Student: A tryptophan sits on a helix of our target, a colicin immunity domain-containing protein from Hymenobacter, with a nanobody modelled against it.

The target is: MNEANYRPIIEAYLGQQLSVDAYITAFMRQWKNDRDAQQPTSQQTTSDTLFARMMDRLFTSCDCYDENPEGPVGISESTLRDEVALFHPILWD

The starting nanobody is: QVQLQESGGGLVQAGGSLRLSCAASGSTSNINWMGWYRQAPGKQREFVAISGFKRKDYAGSVKGRFTISRDNAKNTVYLQMNSLEPEDTAVYYCNVNVDFLHYWGQGTQVTVSA

The predicted pose of the binder on its target:
């Protein structure tokens, strides 16, 4: 999983260059590409890098995003954007 | 700790169907996604299908033939496999993400005869 593939997507979203739908499309595509390129081990649990765990969190937020949140699972764009904004300085400051 | 129990594998003729199940137990309060991988003899383990909270995805080789579904009340994921081909022969592994940690099942054998 390469940080250089995620940073432009995240910064373009935070910089208002991508709509939420364009961000989700680009982020989830990159995450799926990394999943498909990875050769998982047979271990019961794997040690992932902090970066990988944070990208898994952002993938889950993309999965939960709903333009019109209904029920307990969906999240708004403002919730998703706040999470991305929180992660950026942790990763790249 | 999370324990995964796969079931539903077996021997089937080409064109047949099987349904795999994987039940998660233990510390399962935050299952983010559940999915399936497979490993054929002499090959690397490969992605088959994933179900998140709202979205699903499939490997290209199984789209239209395999369907993933999830019963959140039972913490169970299913893989309905239709139109099976000999190339689908593999050990199928359940994979779940709980609190952003990955867990793997023991695997269940699927064998598709010509």
């Amino acid at each position: 999983m390469n940080e250089a593939n995620y940073r432009p997507i995240i910064e373009a979203y935070l910089g208002q260059q991508l709509s939420v739908d364009a961000y989700i499309t680009a982020f989830m595509r990159q995450w799926k590409n990394d999943r498909d390129a990875q050769q998982p081990t047979s271990q019961q649990t794997t040690s992932d890098t902090l970066f990988a765990r944070m990208m898994d969190r952002l993938f889950t937020s993309c999965d939960c995003y709903d333009e019109n949140p209904e029920g307990p699972v969906g999240i708004s764009e403002s919730t998703l954007r706040d999470e991305v904004a929180l992660f950026h300085p942790i990763l790249w400051d | 700790q999370v324990q995964l129990q796969e079931s539903g594998g077996g021997l089937v003729q080409a064109g047949g169907s099987l349904r795999l199940s994987c039940a998660a137990s233990g510390s399962t309060s935050n299952i983010n996604w559940m999915g399936w991988y497979r490993q054929a003899p002499g090959k690397q383990r490969e992605f088959v299908a994933i179900s998140g909270f709202k979205r699903k995805d499939y490997a290209g080789s199984v789209k239209g033939r395999f369907t993933i579904s999830r019963d959140n009340a039972k913490n169970t994921v299913y893989l309905q496999m239709n139109s099976l081909e000999p190339e689908d022969t593999a050990v199928y592994y359940c994979n779940v993400n709980v609190d952003f940690l990955h867990y793997w099942g023991q695997g269940t054998q699927v064998t598709v005869s010509a």

What surrounds that tryptophan?

Tutor: Numbering each chain sequentially, without an antibody scheme, it is the target's Trp31. The site also includes helical Arg35, Asp56, Thr60 and Asp63, and a loop around Pro40. Every structure and binding outcome here is a computed prediction, with no assay behind it.

Student: The start is our reference, the best design so far. In CDR3, Phe100 rests on the target's Asp56 and Arg57, and His102 hydrogen-bonds to Asp56. Is F100Q/H102T predicted to bind more strongly?

Tutor: No, it appears weaker. Gln100 keeps those neighbours and adds the target's Arg53, but Thr102 only grazes the loop. Losing the hydrogen bond may contribute.

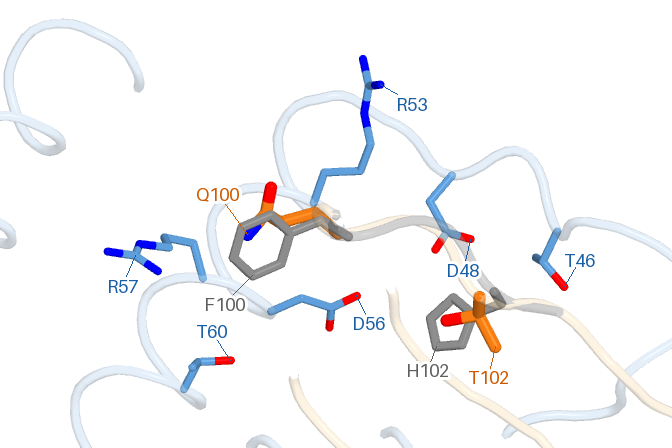
F100Q/H102T near target Arg53, Asp56 and Arg57, with old side chains gray, new ones orange and target residues blue. These views use one predicted model apiece and draw its polar contacts as dashes; the description keeps to bonds found in a majority of the models.

Student: Asp57 in CDR2 touches the target's Lys32 and forms a salt bridge with Arg35, while Tyr103 meets Thr45. Does D57R/Y103L weaken predicted binding?

Tutor: Yes, greatly, and the nanobody can no longer be placed reliably. Arginine facing two positive side chains probably repels them, though Leu103 could share the blame.

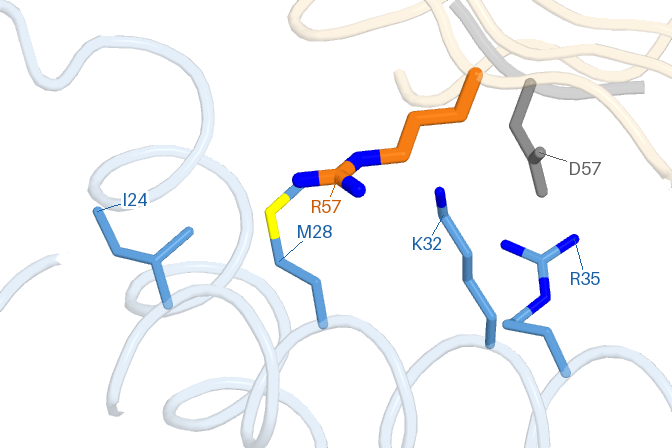
D57R beside target Lys32 and Arg35.

Student: Trp33 in CDR1 touches the target's Trp31, Asp56 and Phe59. Lys54 in CDR2 contacts Cys64 and Val73 and pairs with Asp66. Does W33F/K54F favour binding or disfavour it?

Tutor: The prediction favours it, so this becomes the reference. Phe33 keeps the same partners. Phe54 gives up the salt bridge but covers the target's Cys64, Val73 and Gly74, a nonpolar patch that may suit a ring.

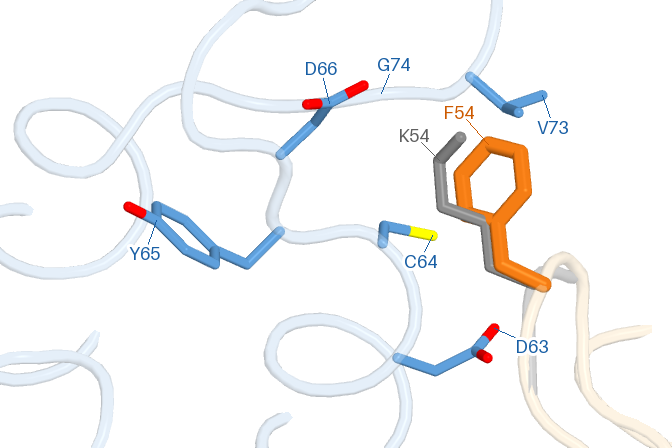
K54F among target Cys64, Asp66, Val73 and Gly74.

Student: Arg55 in CDR2 lies against the target's Met28 and Asp63, and Asn97 in CDR3 hydrogen-bonds to Asp56. Is R55K/N97T expected to bind more strongly?

Tutor: No, more weakly. Lys55 preserves arginine's contacts, whereas Thr97 has no lasting partner. The missing hydrogen bond is the likelier cause.

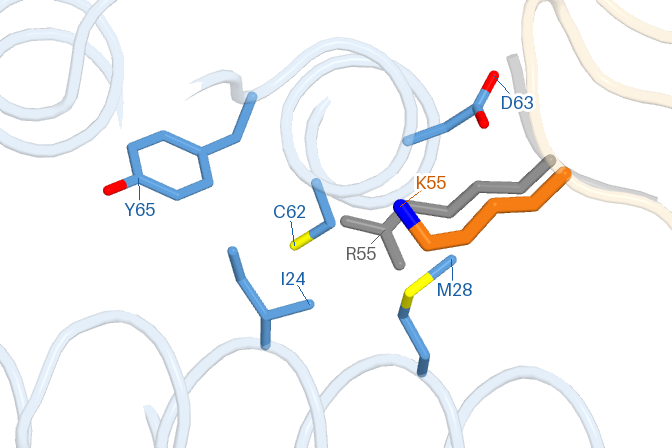
R55K near target Met28 and Asp63.

Student: Asn32 in CDR1 touches the target's Thr60, and Phe100 now spans Arg53, Asp56 and Arg57. Does N32L/F100I weaken binding?

Tutor: Yes, in the model. Leu32 still reaches just Thr60, and Ile100 retains only Arg53. Perhaps the trouble is that neither now covers the target's Arg57.

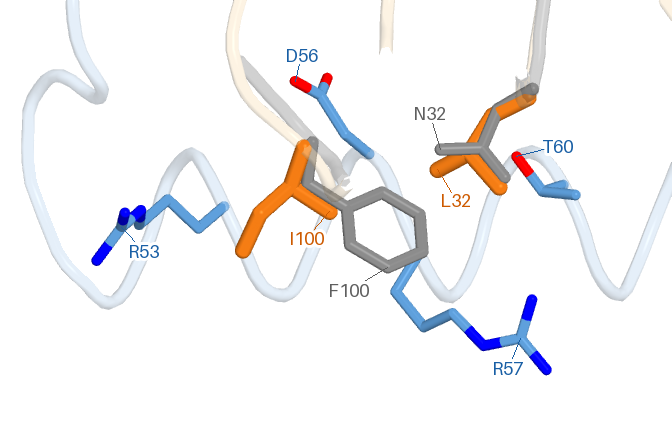
N32L/F100I near target Arg53, Asp56, Arg57 and Thr60.

Student: Phe53 in CDR2 covers the target's Thr60, Cys64 and Val73, with Phe54 alongside. His102 touches Thr46 and bonds to Asp56. Does F53M/F54I/H102I favour binding or disfavour it?

Tutor: It is predicted to disfavour it. Met53 loses the target's Thr60, Ile54 loses Gly74, and Ile102 trades the Asp56 bond for a backbone one with Thr45. Flat rings may cover this patch better than aliphatic chains.

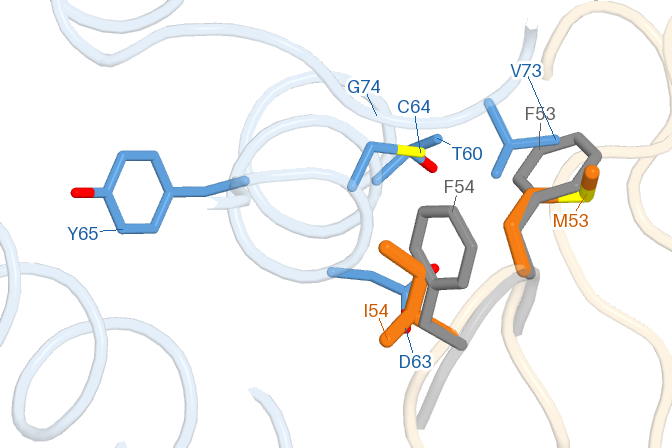
F53M/F54I near target Thr60, Cys64, Val73 and Gly74.

Student: The reference still has Phe54 on that patch and Asp57 paired with the target's Arg35. Is F54I/D57Q predicted to bind more strongly?

Tutor: No, far more weakly, and the nanobody shifts. Ile54 again misses the target's Gly74, while Gln57 merely brushes Met28 and Lys32. The previous candidate also had Ile54 and suffered less, which points toward the lost salt bridge.

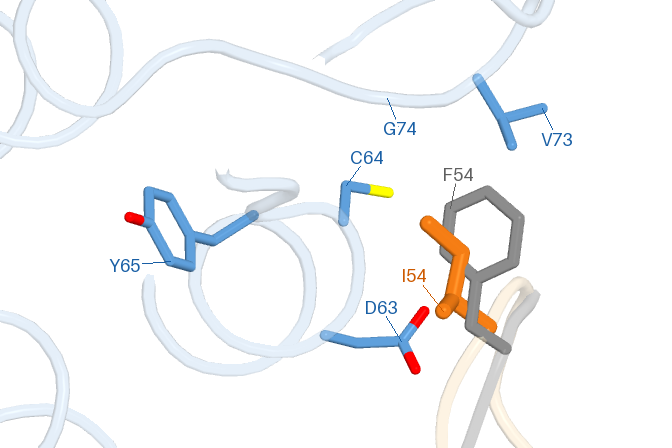
F54I near target Cys64, Val73 and Gly74.

Student: Take Asn32, on the target's Thr60; Arg55, on Met28 and Asp63; and Phe100, across Arg53, Asp56 and Arg57. Does N32Y/R55F/F100A weaken binding?

Tutor: No, predicted binding strengthens, and all three carry forward. Tyr32 adds the target's Arg57, and Phe55 adds Lys32 and Phe59, while Ala100 keeps only Arg53. The new rings plausibly bury more helix surface, with Tyr32 taking over Arg57, but their shares cannot be separated.

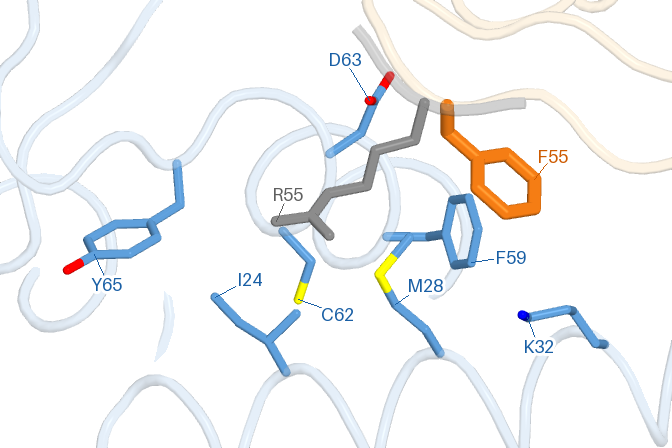
R55F among target Met28, Lys32, Phe59 and Asp63.

Student: Phe53 sits on the target's Thr60, Cys64 and Val73, Asp57 pairs with Arg35, and Ala100 touches Arg53. Does F53Y/D57S/A100L favour binding or disfavour it?

Tutor: The model strongly disfavours it. Tyr53 keeps the ring's contacts and Leu100 adds the target's Arg57, but Ser57 offers Arg35 only a hydrogen bond. A neutral partner apparently cannot replace the charge. The binder's Ile50 also leaves Trp31.

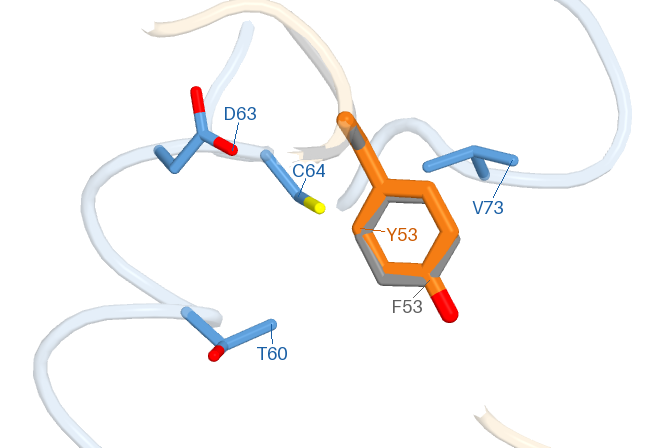
F53Y near target Thr60, Cys64 and Val73.

Student: Phe53 and Phe54 share the target's Cys64 and Val73, while His102 now just skims Ser47 and Asp56. Is F53T/F54A/H102Y predicted to bind more strongly?

Tutor: No, it appears weaker, although Tyr102 hydrogen-bonds to the target's Asp56. Thr53 loses Thr60, and Ala54 keeps only its backbone bond to Asp63. Small side chains probably leave the patch underfilled.

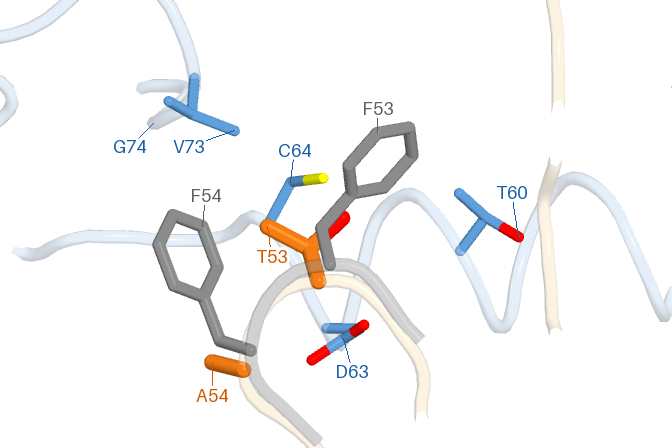
F53T/F54A near target Thr60, Asp63, Cys64 and Val73.

Student: Tyr32 covers the target's Arg57 and Thr60; Phe33 meets Trp31, Asp56 and Phe59; Phe55 meets Met28, Lys32, Phe59 and Asp63. Does Y32W/F33H/F55W weaken binding?

Tutor: No, predicted binding looks about the same, and the reference stays. Trp32 adds the target's Asp56, Trp55 reaches Trp31 while packing less on Asp63, and His33 keeps only Trp31. Gains and losses may cancel.

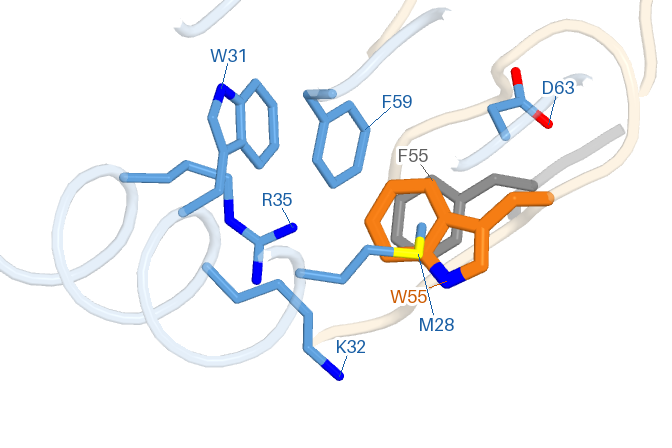
F55W among target Met28, Trp31, Lys32 and Phe59.

Student: Gly52 in CDR2 hardly reaches the target's Asp63, and Leu101 in CDR3 leans on Arg53. Does G52P/L101K favour binding or disfavour it?

Tutor: Disfavours it, the model suggests. Pro52 gains contact with the target's Phe59 and Asp63, but Lys101 scarcely touches Arg53. Lysine may pack poorly beside a like charge, or proline may strain the loop.

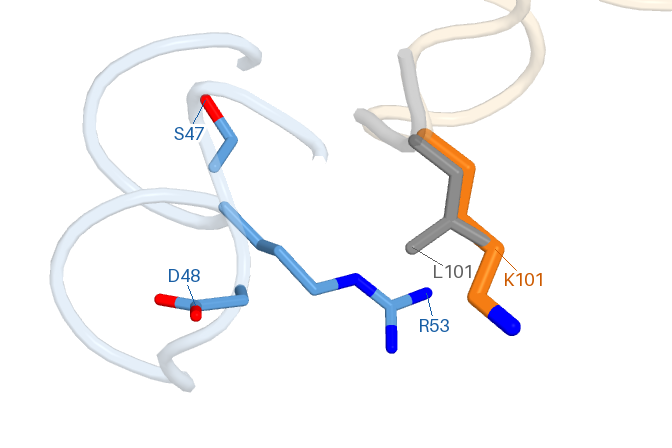
L101K near target Ser47, Asp48 and Arg53.

Student: Tyr32 and Phe53 both touch the target's Thr60, and Ala100 touches Arg53. Is Y32N/F53L/A100F expected to bind more strongly?

Tutor: No, more weakly. Phe100 regains the target's Asp56 and Arg57, but Asn32 hardly meets Thr60, and Leu53 loses Thr60 and Val73. Covering Arg57 from CDR3 seemingly cannot make up for both missing rings.

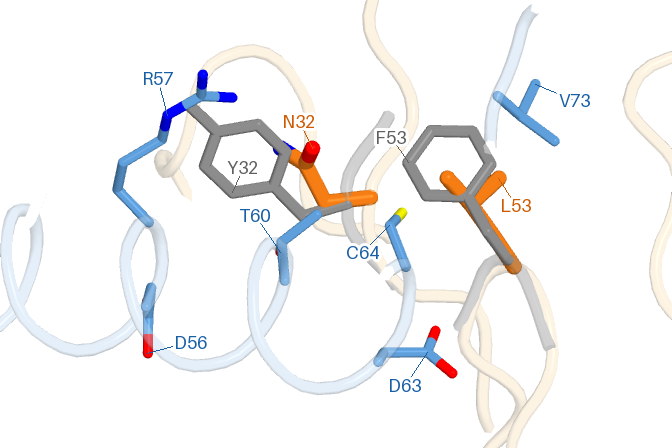
Y32N/F53L near target Arg57, Thr60, Cys64 and Val73.

Student: Phe33 contacts the target's Trp31, Asp56 and Phe59, and the backbone of Asp99 in CDR3 bonds to Arg53. Does F33L/D99E weaken binding?

Tutor: Yes, by prediction. Leu33 retains only the target's Trp31, and Glu99 loses the bond. His33 gave up the same contacts in a comparable candidate, so the cause may be Glu99, or the lack of larger rings nearby to compensate.

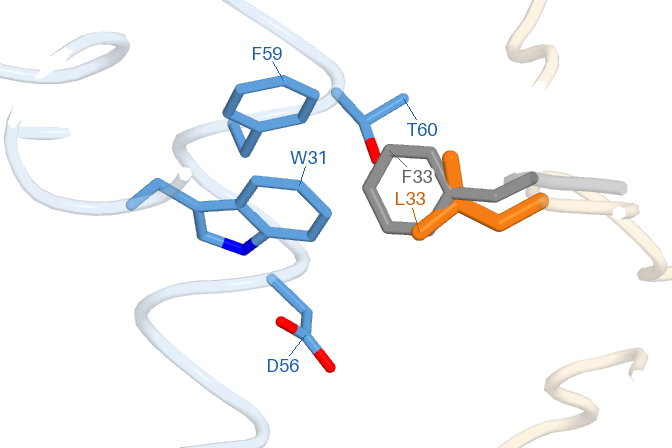
F33L near target Trp31, Asp56 and Phe59.

Student: Tyr32 lies on the target's Arg57 and Thr60, Asn97 bonds to Asp56, and Ala100 meets Arg53. Does Y32D/N97T/A100D favour binding or disfavour it?

Tutor: It is computed to disfavour it. Asp100 forms a salt bridge with the target's Arg53, but Asp32 and Thr97 lose steady contact. An exposed charge pair probably cannot repay the lost packing and hydrogen bond.

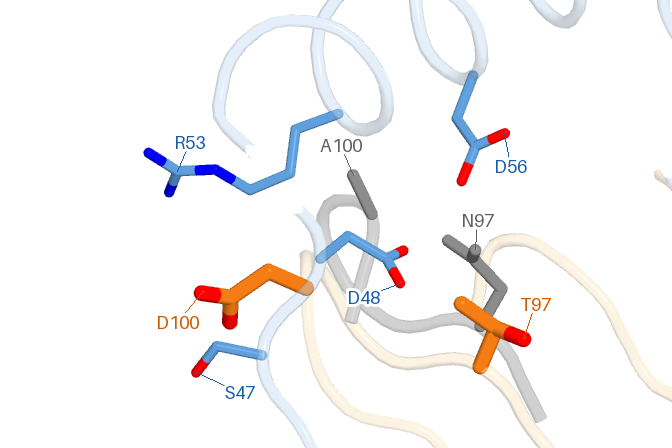
N97T/A100D near target Arg53 and Asp56.

Student: Besides Tyr32 on the target's Arg57 and Thr60, we have Phe54 on Asp63, Cys64 and Val73, and Leu101 on Arg53. Is Y32H/F54K/L101S predicted to bind more strongly?

Tutor: No, it appears weaker. His32 bonds to the target's Asp63 but loses Arg57, Lys54 leaves the patch and bonds to Tyr65's backbone, and Ser101 disengages. The new polar contacts seem a poor exchange for packing.

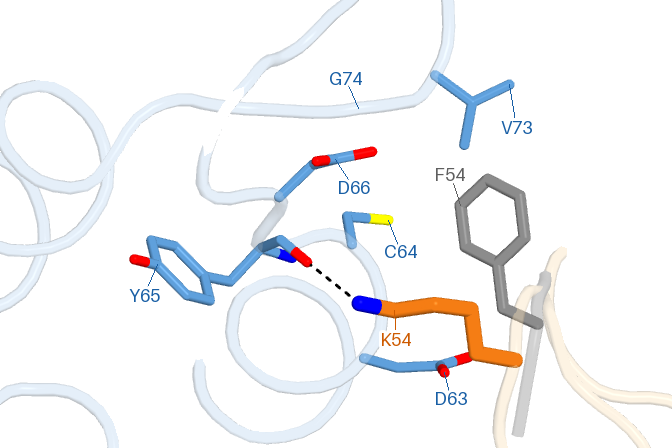
F54K near target Cys64, Tyr65 and Val73.

Student: Asn30 in CDR1 has no regular partner, Phe53 covers the target's Thr60, Cys64 and Val73, and His102 skims Ser47 and Asp56. Does N30S/F53Y/H102N weaken binding?

Tutor: No, predicted binding strengthens, making this the reference. Ser30 stays free, Tyr53 keeps the same partners, Asn102 touches the target only lightly, and Phe33 loses the target's Phe59. These contacts do not explain the gain. Tyr53's presence here does suggest that it was not what hurt the Ser57 candidate.

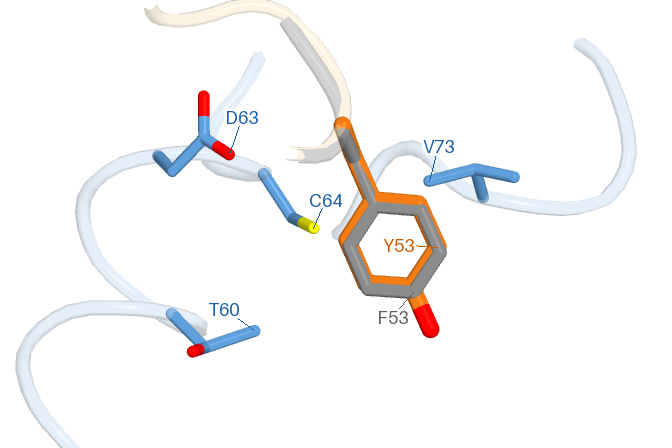
F53Y beside target Thr60, Asp63, Cys64 and Val73.

Student: Which design comes out best overall?

Tutor: That last one, predicted to bind far better than the start. It carries N30S/N32Y/W33F/F53Y/K54F/R55F/F100A/H102N.

Its sequence is: QVQLQESGGGLVQAGGSLRLSCAASGSTSSIYFMGWYRQAPGKQREFVAISGYFFKDYAGSVKGRFTISRDNAKNTVYLQMNSLEPEDTAVYYCNVNVDALNYWGQGTQVTVSA

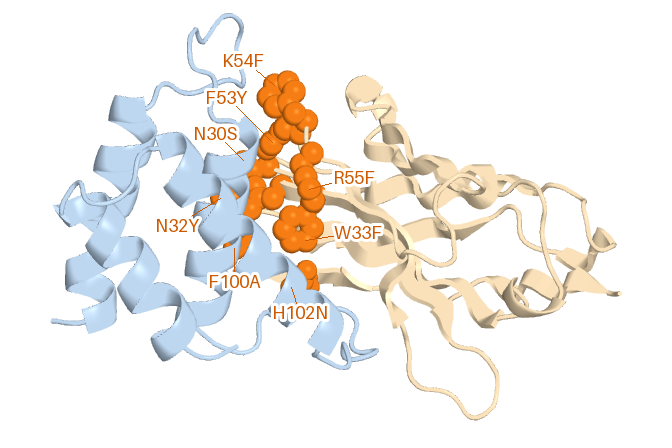
The final complex, with the target pale blue, the binder pale orange and side chains that differ from the start as orange spheres.

Student: So what does this target want from a binder?

Tutor: The predictions favour aromatic packing anchored by a few polar contacts, though every candidate combines substitutions, so individual roles are inferred. Rings suit binder positions 53 and 54, over the target's Cys64 and Val73; 55, against Met28, Lys32 and Phe59; 32, across Arg57 and Thr60; and 33, beside Trp31. Enlarging 32 and 55 to tryptophan, together with His33, brings no apparent gain.

The models also favour keeping the binder's Asn97 bonded to the target's Asp56, and Asp99 and Leu101 against Arg53, where position 100 can be small. CDR2's backbone holds the target's Asp63, while framework Tyr37, Arg45 and Trp104 rest on Pro40.

Avoid small or aliphatic replacements for the rings, and avoid trading their packing for polar contacts. Above all, keep the binder's Asp57 opposite the target's Arg35: every candidate that neutralises or reverses that charge is predicted to bind far more weakly.